# Nanobody design against a Bacillota tetraphosphatase

The target is bis(5'-nucleosyl)-tetraphosphatase (symmetrical) from Bacillota.

Target sequence, possibly a single domain: MNLETLSRKLSQTLSPPRFQHSLRVMNFARELARHYQIPEEPVAVAALMHDVAREKDGPEMLALASSYQIPILPLDKKAPVLLHGQVGAELLKREWAITAEPVLEAVAYHVTGAPKLGIVGELTIIADFAEPARQFFAAQVARELAFRNRLAALKYIYTQKIRYILDAGFLLHPLTLEARNMLLLNESGEE

Starting nanobody, numbered sequentially along the chain: QVQLVESGGGLVQAGDSLRLSCAASGRTFSNYPMGWFRQALGKEREFVAVIDGIVGLTYYTDSVKGRFTISRDNAKNTVYLQMNSLKPEDTAVYYCARINPFVKPTSTSRDRTNYWGQGTQVTVSS

Predicted starting complex, target first:
Amino acid sequence: MNLETLSRKLSQTLSPPRFQHSLRVMNFARELARHYQIPEEPVAVAALMHDVAREKDGPEMLALASSYQIPILPLDKKAPVLLHGQVGAELLKREWAITAEPVLEAVAYHVTGAPKLGIVGELTIIADFAEPARQFFAAQVARELAFRNRLAALKYIYTQKIRYILDAGFLLHPLTLEARNMLLLNESGEE
Amino acid sequence: QVQLVESGGGLVQAGDSLRLSCAASGRTFSNYPMGWFRQALGKEREFVAVIDGIVGLTYYTDSVKGRFTISRDNAKNTVYLQMNSLKPEDTAVYYCARINPFVKPTSTSRDRTNYWGQGTQVTVSS
């Protein structure tokens, strides 16, 4: 299924504001892919589709996760929206004929990050945080960093999210900590 | 705990310059945007300028663009506001703040997630 057809079907699935966000994420992710000289299509598909499950309500999200045999942690029961990446990846495989593993990985982990994430997933996270209509200050800094060093941009994004979550008293997903720690461990190896 | 101490205020004539400084305590100064806000007598506190600690992005309220410059020295944990061509309407208490990076740079400063200094008075006579 090509991007034009995916986009048309997605516009019928998501609310107009969520669909417009998805288009902006896709367009920014394609720009990053060109900058880093990687194929645009996997990044564009992952970015376009990253929120495919985002607007499902809590009971439906939990029911889908259970039927898809996605593990449900105690924090997921409290905040089911945390599952929309993993539920979204299964929806793409089952109902959208999208089976490319880099795309599915990127969608599954765009919410939390992951310690072993490929470049498609990395650019999807950056684009979701920093697409040009994001007006908050951290998004503008991340956007600038994204074209200088994608790993510096990721480290900044994980750091800001963790601080926001701690300051707000929200539940912090353990994968986000693991993702940031892996970036720091790999930096010492890059000397 | 973050502590912010402003200095450099005073009484000046219209057209004069002043430089405000804000010394910040805390180990994570460079990771946070820092800003200046002001409150004139009888008015609500308003945004003046903000600067990030990573890439140096700046934003200014329209009434100070071209006249005020925000800068920072991360090694000294200090943020500055250079105020040129001062006008009587710039008279206010000026507050240094550590800014919530998840708000717009130009948003009003009433969010309780920001840390504030005690303020320094700037008075511009005509």

All structures and binding outcomes here are computed, not measured.

1. What does the replacement I54L in the binder's CDR2 do? Prediction: Computed binding goes up, and this becomes the working design. I54 touches target L145 and Y156, whereas L54 keeps Y156 and trades L145 for T159 and Q160. Binder D52 gains a hydrogen bond to target Y156, and the binder's N31 backbone gains one to target R163, although bonds to target Q140 and Q135 are lost. Leucine branches farther from the backbone, which may let the loop settle better against this helical surface.

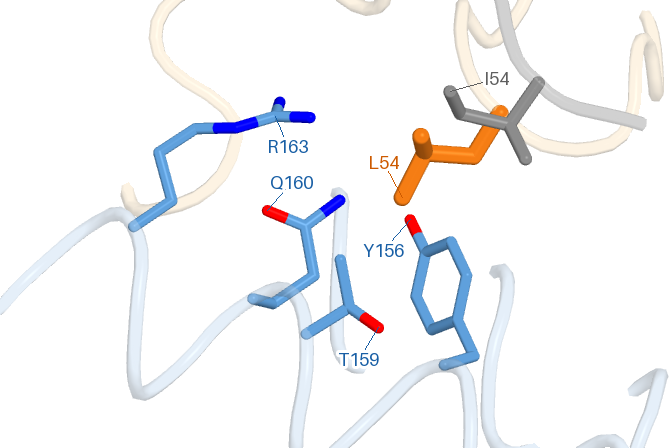
Binder I54L is shown with target Y156, T159, Q160 and R163, the old binder laid onto the new pose, with the old side chain gray, the new one orange and target residues blue. Only one of the repeated predictions is pictured each time, with dashes for its possible hydrogen bonds; the discussion ignores those that don't recur across predictions.

2. How do D52E in CDR2 and V103I in CDR3 affect binding? Prediction: Computed binding is about the same, and the working design stays. Like aspartate, E52 touches target F137 and V141 and hydrogen-bonds to Y156, so the longer acid seems to fit. Binder position 103 bonds to target F137 through the backbone, which isoleucine does as valine did.

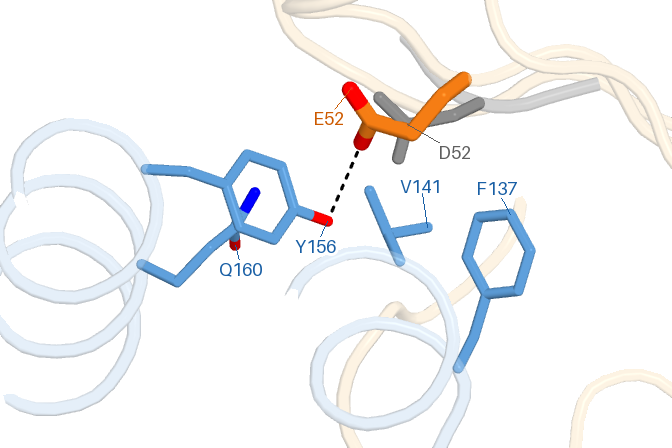
Binder D52E is shown with target F137, V141, Y156 and Q160.

3. What follows from D52Q in CDR2 with P105L in CDR3? Prediction: The variant is a far poorer predicted binder and is set aside. In the working design, D52 bonds to target Y156 and P105 rests against target F137. The variant cannot be placed reliably, so its contacts are unknown. Losing the charge at 52 or adding bulk at 105 could be responsible.

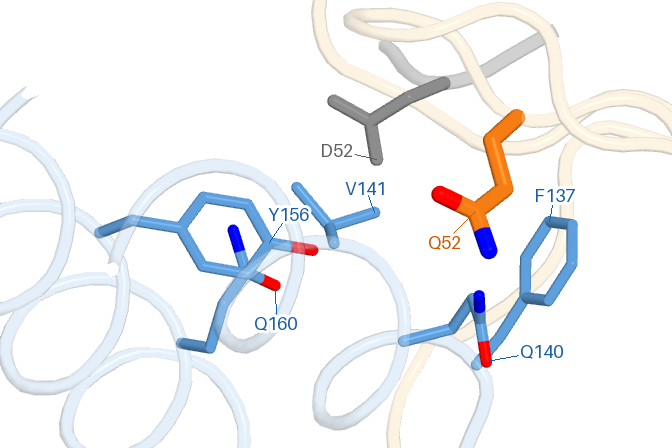
Binder D52Q is shown with target F137, Q140, V141, Y156 and Q160.

4. What happens with L57W in CDR2? Prediction: It is predicted to bind more weakly, so leucine stays. L57 lies against target E144, while W57 hydrogen-bonds to it and reaches target F137 and V141. However, binder D52 loses target V141, and binder Y59 loses both target F137 and its bond to E144. The large ring appears to take over its neighbours' contacts at a net cost.

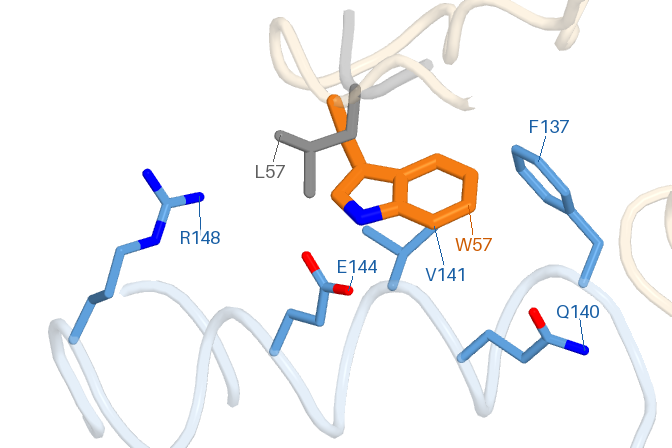
Binder L57W is shown with target F137, V141 and E144.

5. How does the binder fare with L57N in CDR2 and F102Y in CDR3? Prediction: Computed binding falls sharply, and neither is kept. Beforehand, L57 touches target E144, and F102 sits in a largely aromatic pocket formed by target F129, F136, Q160 and Y164. Both replacements add polar groups that may be costly to bury, but the modelled complex is too uncertain to show which matters.

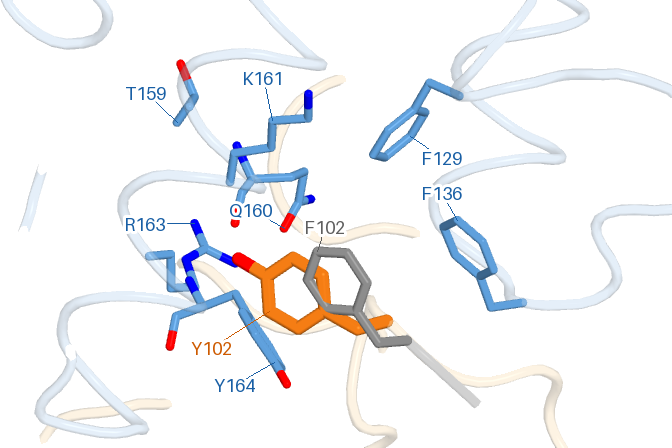
Binder F102Y, laid onto the earlier design's pose, is shown with target F129, F136, Q160 and Y164.

6. What is the effect of L57I in CDR2 with I99L in CDR3? Prediction: The variant is predicted to bind more tightly, and both join the working design. I57 keeps target E144 and adds the hydrophobic L145. Binder Y59 gains a hydrogen bond to the target's Q140 backbone, and binder K104 regains one to target Q135. Binder position 99 makes no lasting target contact before or after, but it could shape the loop, so the credit cannot be divided.

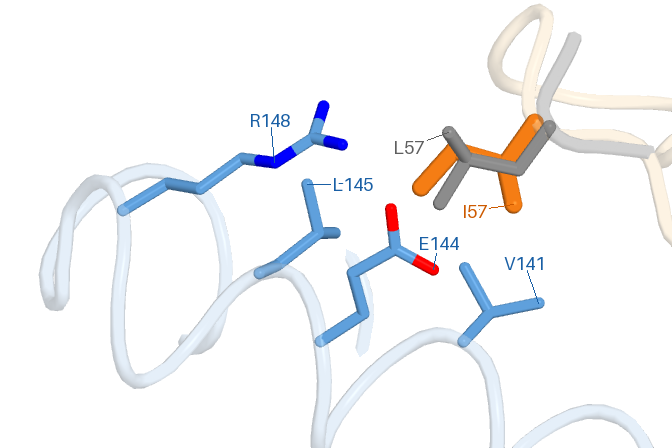
Binder L57I is shown with target V141, E144, L145 and R148.

7. What do V103R and P105S, both in CDR3, do together? Prediction: They give a better predicted binder, which becomes the working design. R103 keeps valine's backbone bond to target F137, and S105 touches that residue as proline did. These unchanged contacts do not explain the gain.

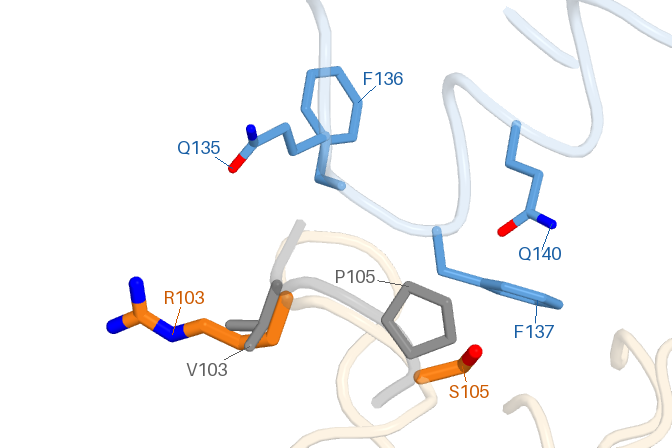
Binder V103R and P105S are shown with target Q135, F136, F137 and Q140.

8. What about R103M and S105A at the same positions? Prediction: Computed binding holds level, so R103 and S105 remain. M103 preserves the backbone bond to target F137, and A105 still touches it. Neither arginine's charge nor serine's hydroxyl seems essential.

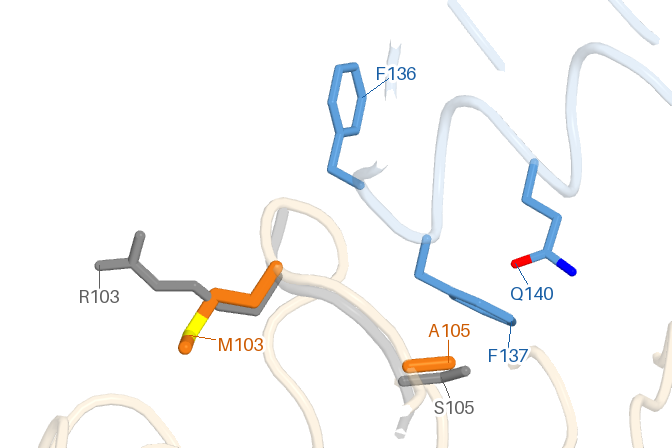
Binder R103M and S105A are shown with target F136, F137 and Q140.

9. How does binding respond to I57V and Y59F in CDR2? Prediction: Computed binding goes down, and both are dropped. The shorter V57 touches target V141 in place of L145. F59 still meets target F137 and Q140 and adds V141, but without a hydroxyl it loses the bonds to E144 and the Q140 backbone. Binder P101 and F102 also lose target Q160 and F129, respectively. A new bond from binder S105 to target Q140 apparently does not compensate.

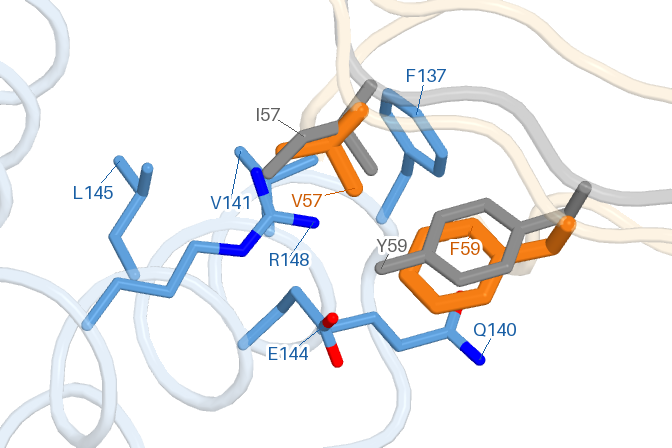
Binder I57V and Y59F are shown with target F137, Q140, V141, E144 and L145.

10. What does S105K in CDR3 do? Prediction: It is predicted to bind about equally well, and serine stays. K105 keeps the contact with target F137 and adds a hydrogen bond to Q140. That bond may only just repay the cost of restraining a flexible, well-hydrated side chain.

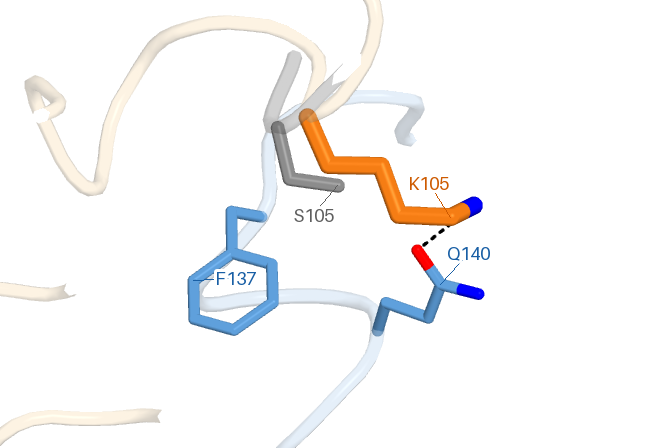
Binder S105K is shown with target F137 and Q140.

11. What follows from N31E and P33R in CDR1? Prediction: The variant is predicted to bind far more weakly and is not kept. In the working design, the N31 backbone bonds to target R163 and P33 lies against target F137. Glutamate might seem a natural partner for R163, but no dependable arrangement emerges to support such a pairing. A long, charged arginine may also fit poorly where compact proline sat.

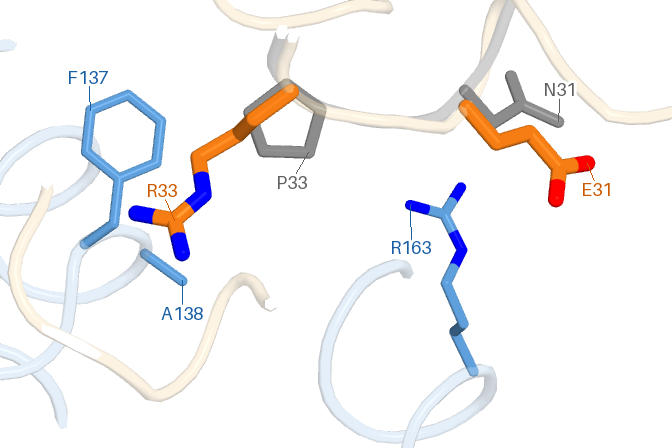
Binder N31E and P33R, laid onto the earlier design's pose, are shown with target F137, A138 and R163.

12. What happens with N31L alone? Prediction: Computed binding drops steeply, so asparagine remains. L31 retains the backbone bond to target R163 and also presses against that residue, so the contacts do not account for the loss. This CDR1 position may prefer a small polar side chain.

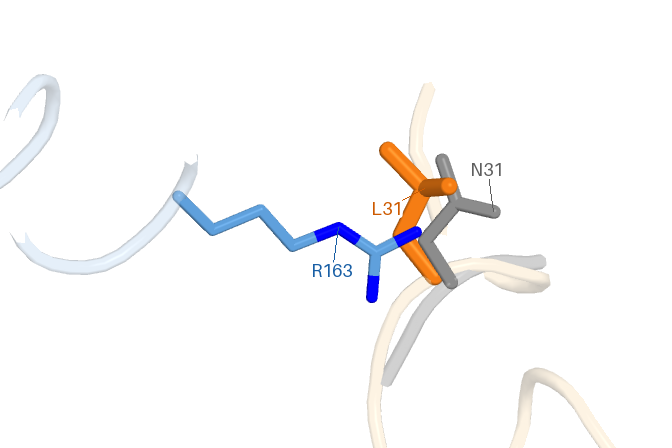
Binder N31L is shown with target R163.

13. How do F102M and S105T in CDR3 affect binding? Prediction: Computed binding is essentially unchanged, and neither is adopted. M102 keeps phenylalanine's contacts with target F129, F136 and Y164 but loses Q160. T105 touches target F137 as serine does. The pocket seems to accept a flexible hydrophobic side chain in place of a ring.

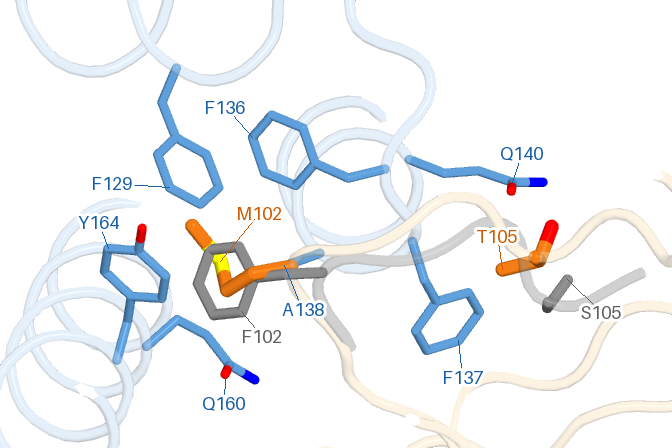
Binder F102M and S105T are shown with target F129, F136, F137, Q160 and Y164.

14. What is the effect of P101V in CDR3? Prediction: It makes a much poorer predicted binder, and proline stays. V101 keeps the backbone bonds to target F137 and A138 and the contact with Q160, and even adds packing against A138. The contacts leave the loss unexplained, though proline's ring may hold the loop in a shape ready for backbone pairing.

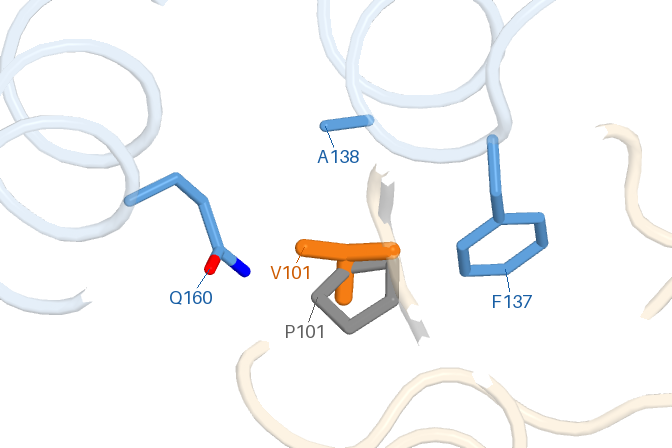
Binder P101V is shown with target F137, A138 and Q160.

15. How does the binder fare with G56P in CDR2 and F102W in CDR3? Prediction: Computed binding goes up, and both enter the working design. W102 retains phenylalanine's contacts with target F129, F136, Q160 and Y164 and extends to K161, perhaps filling the pocket more fully. P56, like glycine, makes no consistent target contact but could stiffen CDR2. The trial does not separate these effects.

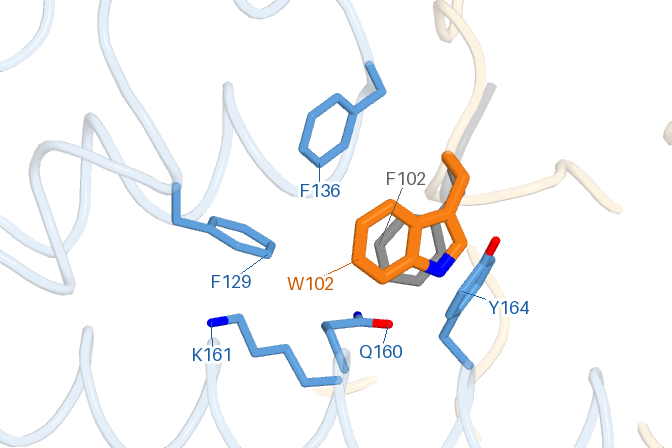
Binder F102W is shown with target F129, F136, Q160, K161 and Y164.

16. What do P33H in CDR1 and Y59F in CDR2 do together? Prediction: The variant is predicted to bind much more weakly and is set aside. Binder P33 and Y59 both touch target F137, and Y59 bonds to target E144. The variant's placement is too uncertain to give new contacts. Phenylalanine lacks the bonding hydroxyl and histidine may crowd F137, so either could contribute.

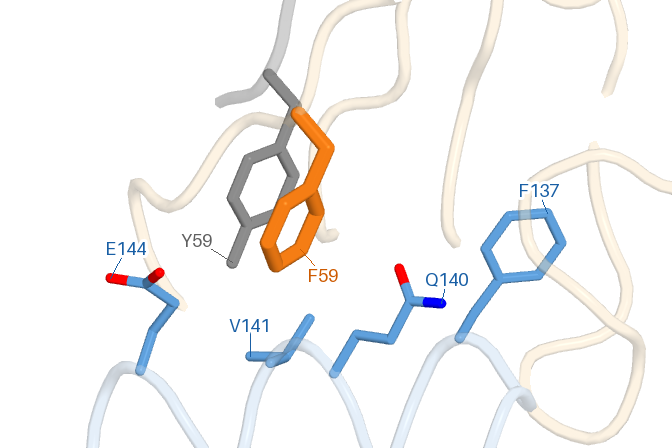
Binder Y59F is shown with target F137, Q140, V141 and E144.

17. How does binding respond to D52H in CDR2? Prediction: Computed binding goes far down, and aspartate stays. H52 still touches target F137 and V141, but leaves Y156 and bonds to Q140 instead. Binder L54 loses target T159 and Q160, and binder Y32 replaces N31 in bonding to target R163. The ring seems to shift the interface unfavorably, despite new contacts from binder V55 and L99.

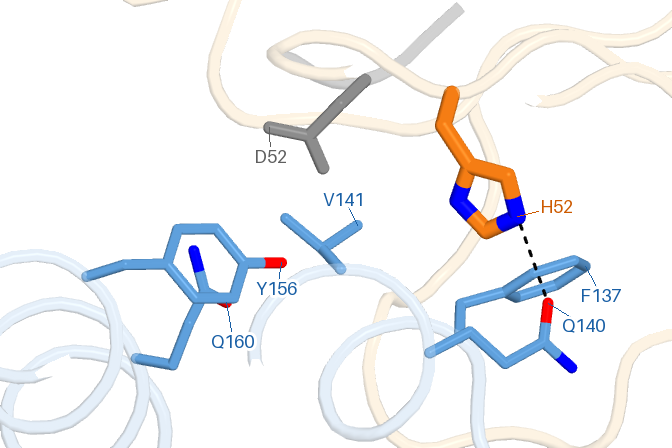
Binder D52H is shown with target F137, Q140, V141, Y156 and Q160.

18. What happens with P33E in CDR1 and L54N in CDR2? Prediction: The result is a far poorer predicted binder, and the working design stands. P33 meets target F137, and L54 meets target Y156, T159 and Q160, while the variant yields no trustworthy complex. Charged or polar side chains probably suit these packing roles poorly, though neither replacement is tested alone.

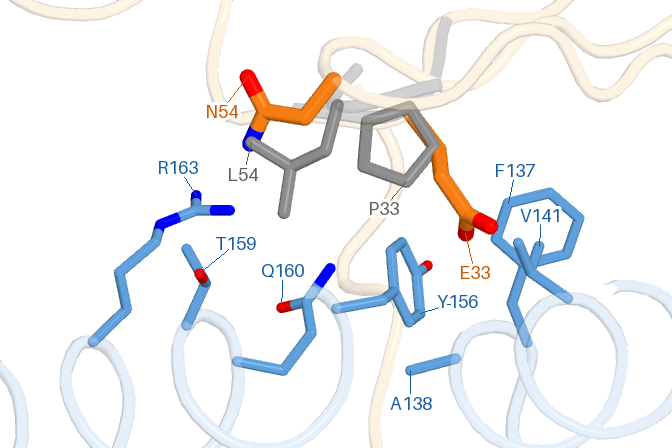
Binder P33E and L54N, laid onto the earlier design's pose, are shown with target F137, Y156, T159 and Q160.

The best design overall comes from trial 15. It carries I54L, G56P, L57I, I99L, F102W, V103R and P105S, has a confidently modelled interface, and is predicted to bind far more tightly than the starting nanobody.

Final sequence: QVQLVESGGGLVQAGDSLRLSCAASGRTFSNYPMGWFRQALGKEREFVAVIDGLVPITYYTDSVKGRFTISRDNAKNTVYLQMNSLKPEDTAVYYCARLNPWRKSTSTSRDRTNYWGQGTQVTVSS

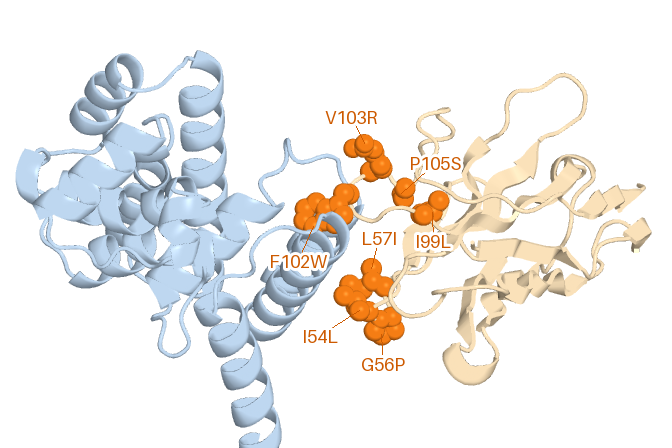
The whole final complex is shown with the target pale blue, the binder pale orange and the side chains that differ from the start as orange spheres.

In CDR3, the predictions favor proline at binder position 101, with the backbone at 101 and 103 pairing with the target around F137 and A138. They also favor a large hydrophobic residue at 102, among target F129, F136 and Y164. Phenylalanine and methionine appear acceptable there, and tryptophan improves computed binding when introduced with P56. Binder positions 103 and 105 tolerate varied side chains.

In CDR2, the predictions favor an acid at 52 bonding to target Y156, and leucine at 54 against target Y156, T159 and Q160. Paired replacements give less direct support to isoleucine at 57 beside target L145 and tyrosine at 59 bonding to target E144. In CDR1, they favor keeping N31 near target R163 and P33 against target F137, although P33 is never replaced alone.

The single replacements to avoid are N31L, D52H, L57W and P101V, each of which lowers computed binding despite making new contacts. The pairs D52Q with P105L, L57N with F102Y, and I57V with Y59F are also disfavored, as is every tested pair that replaces P33.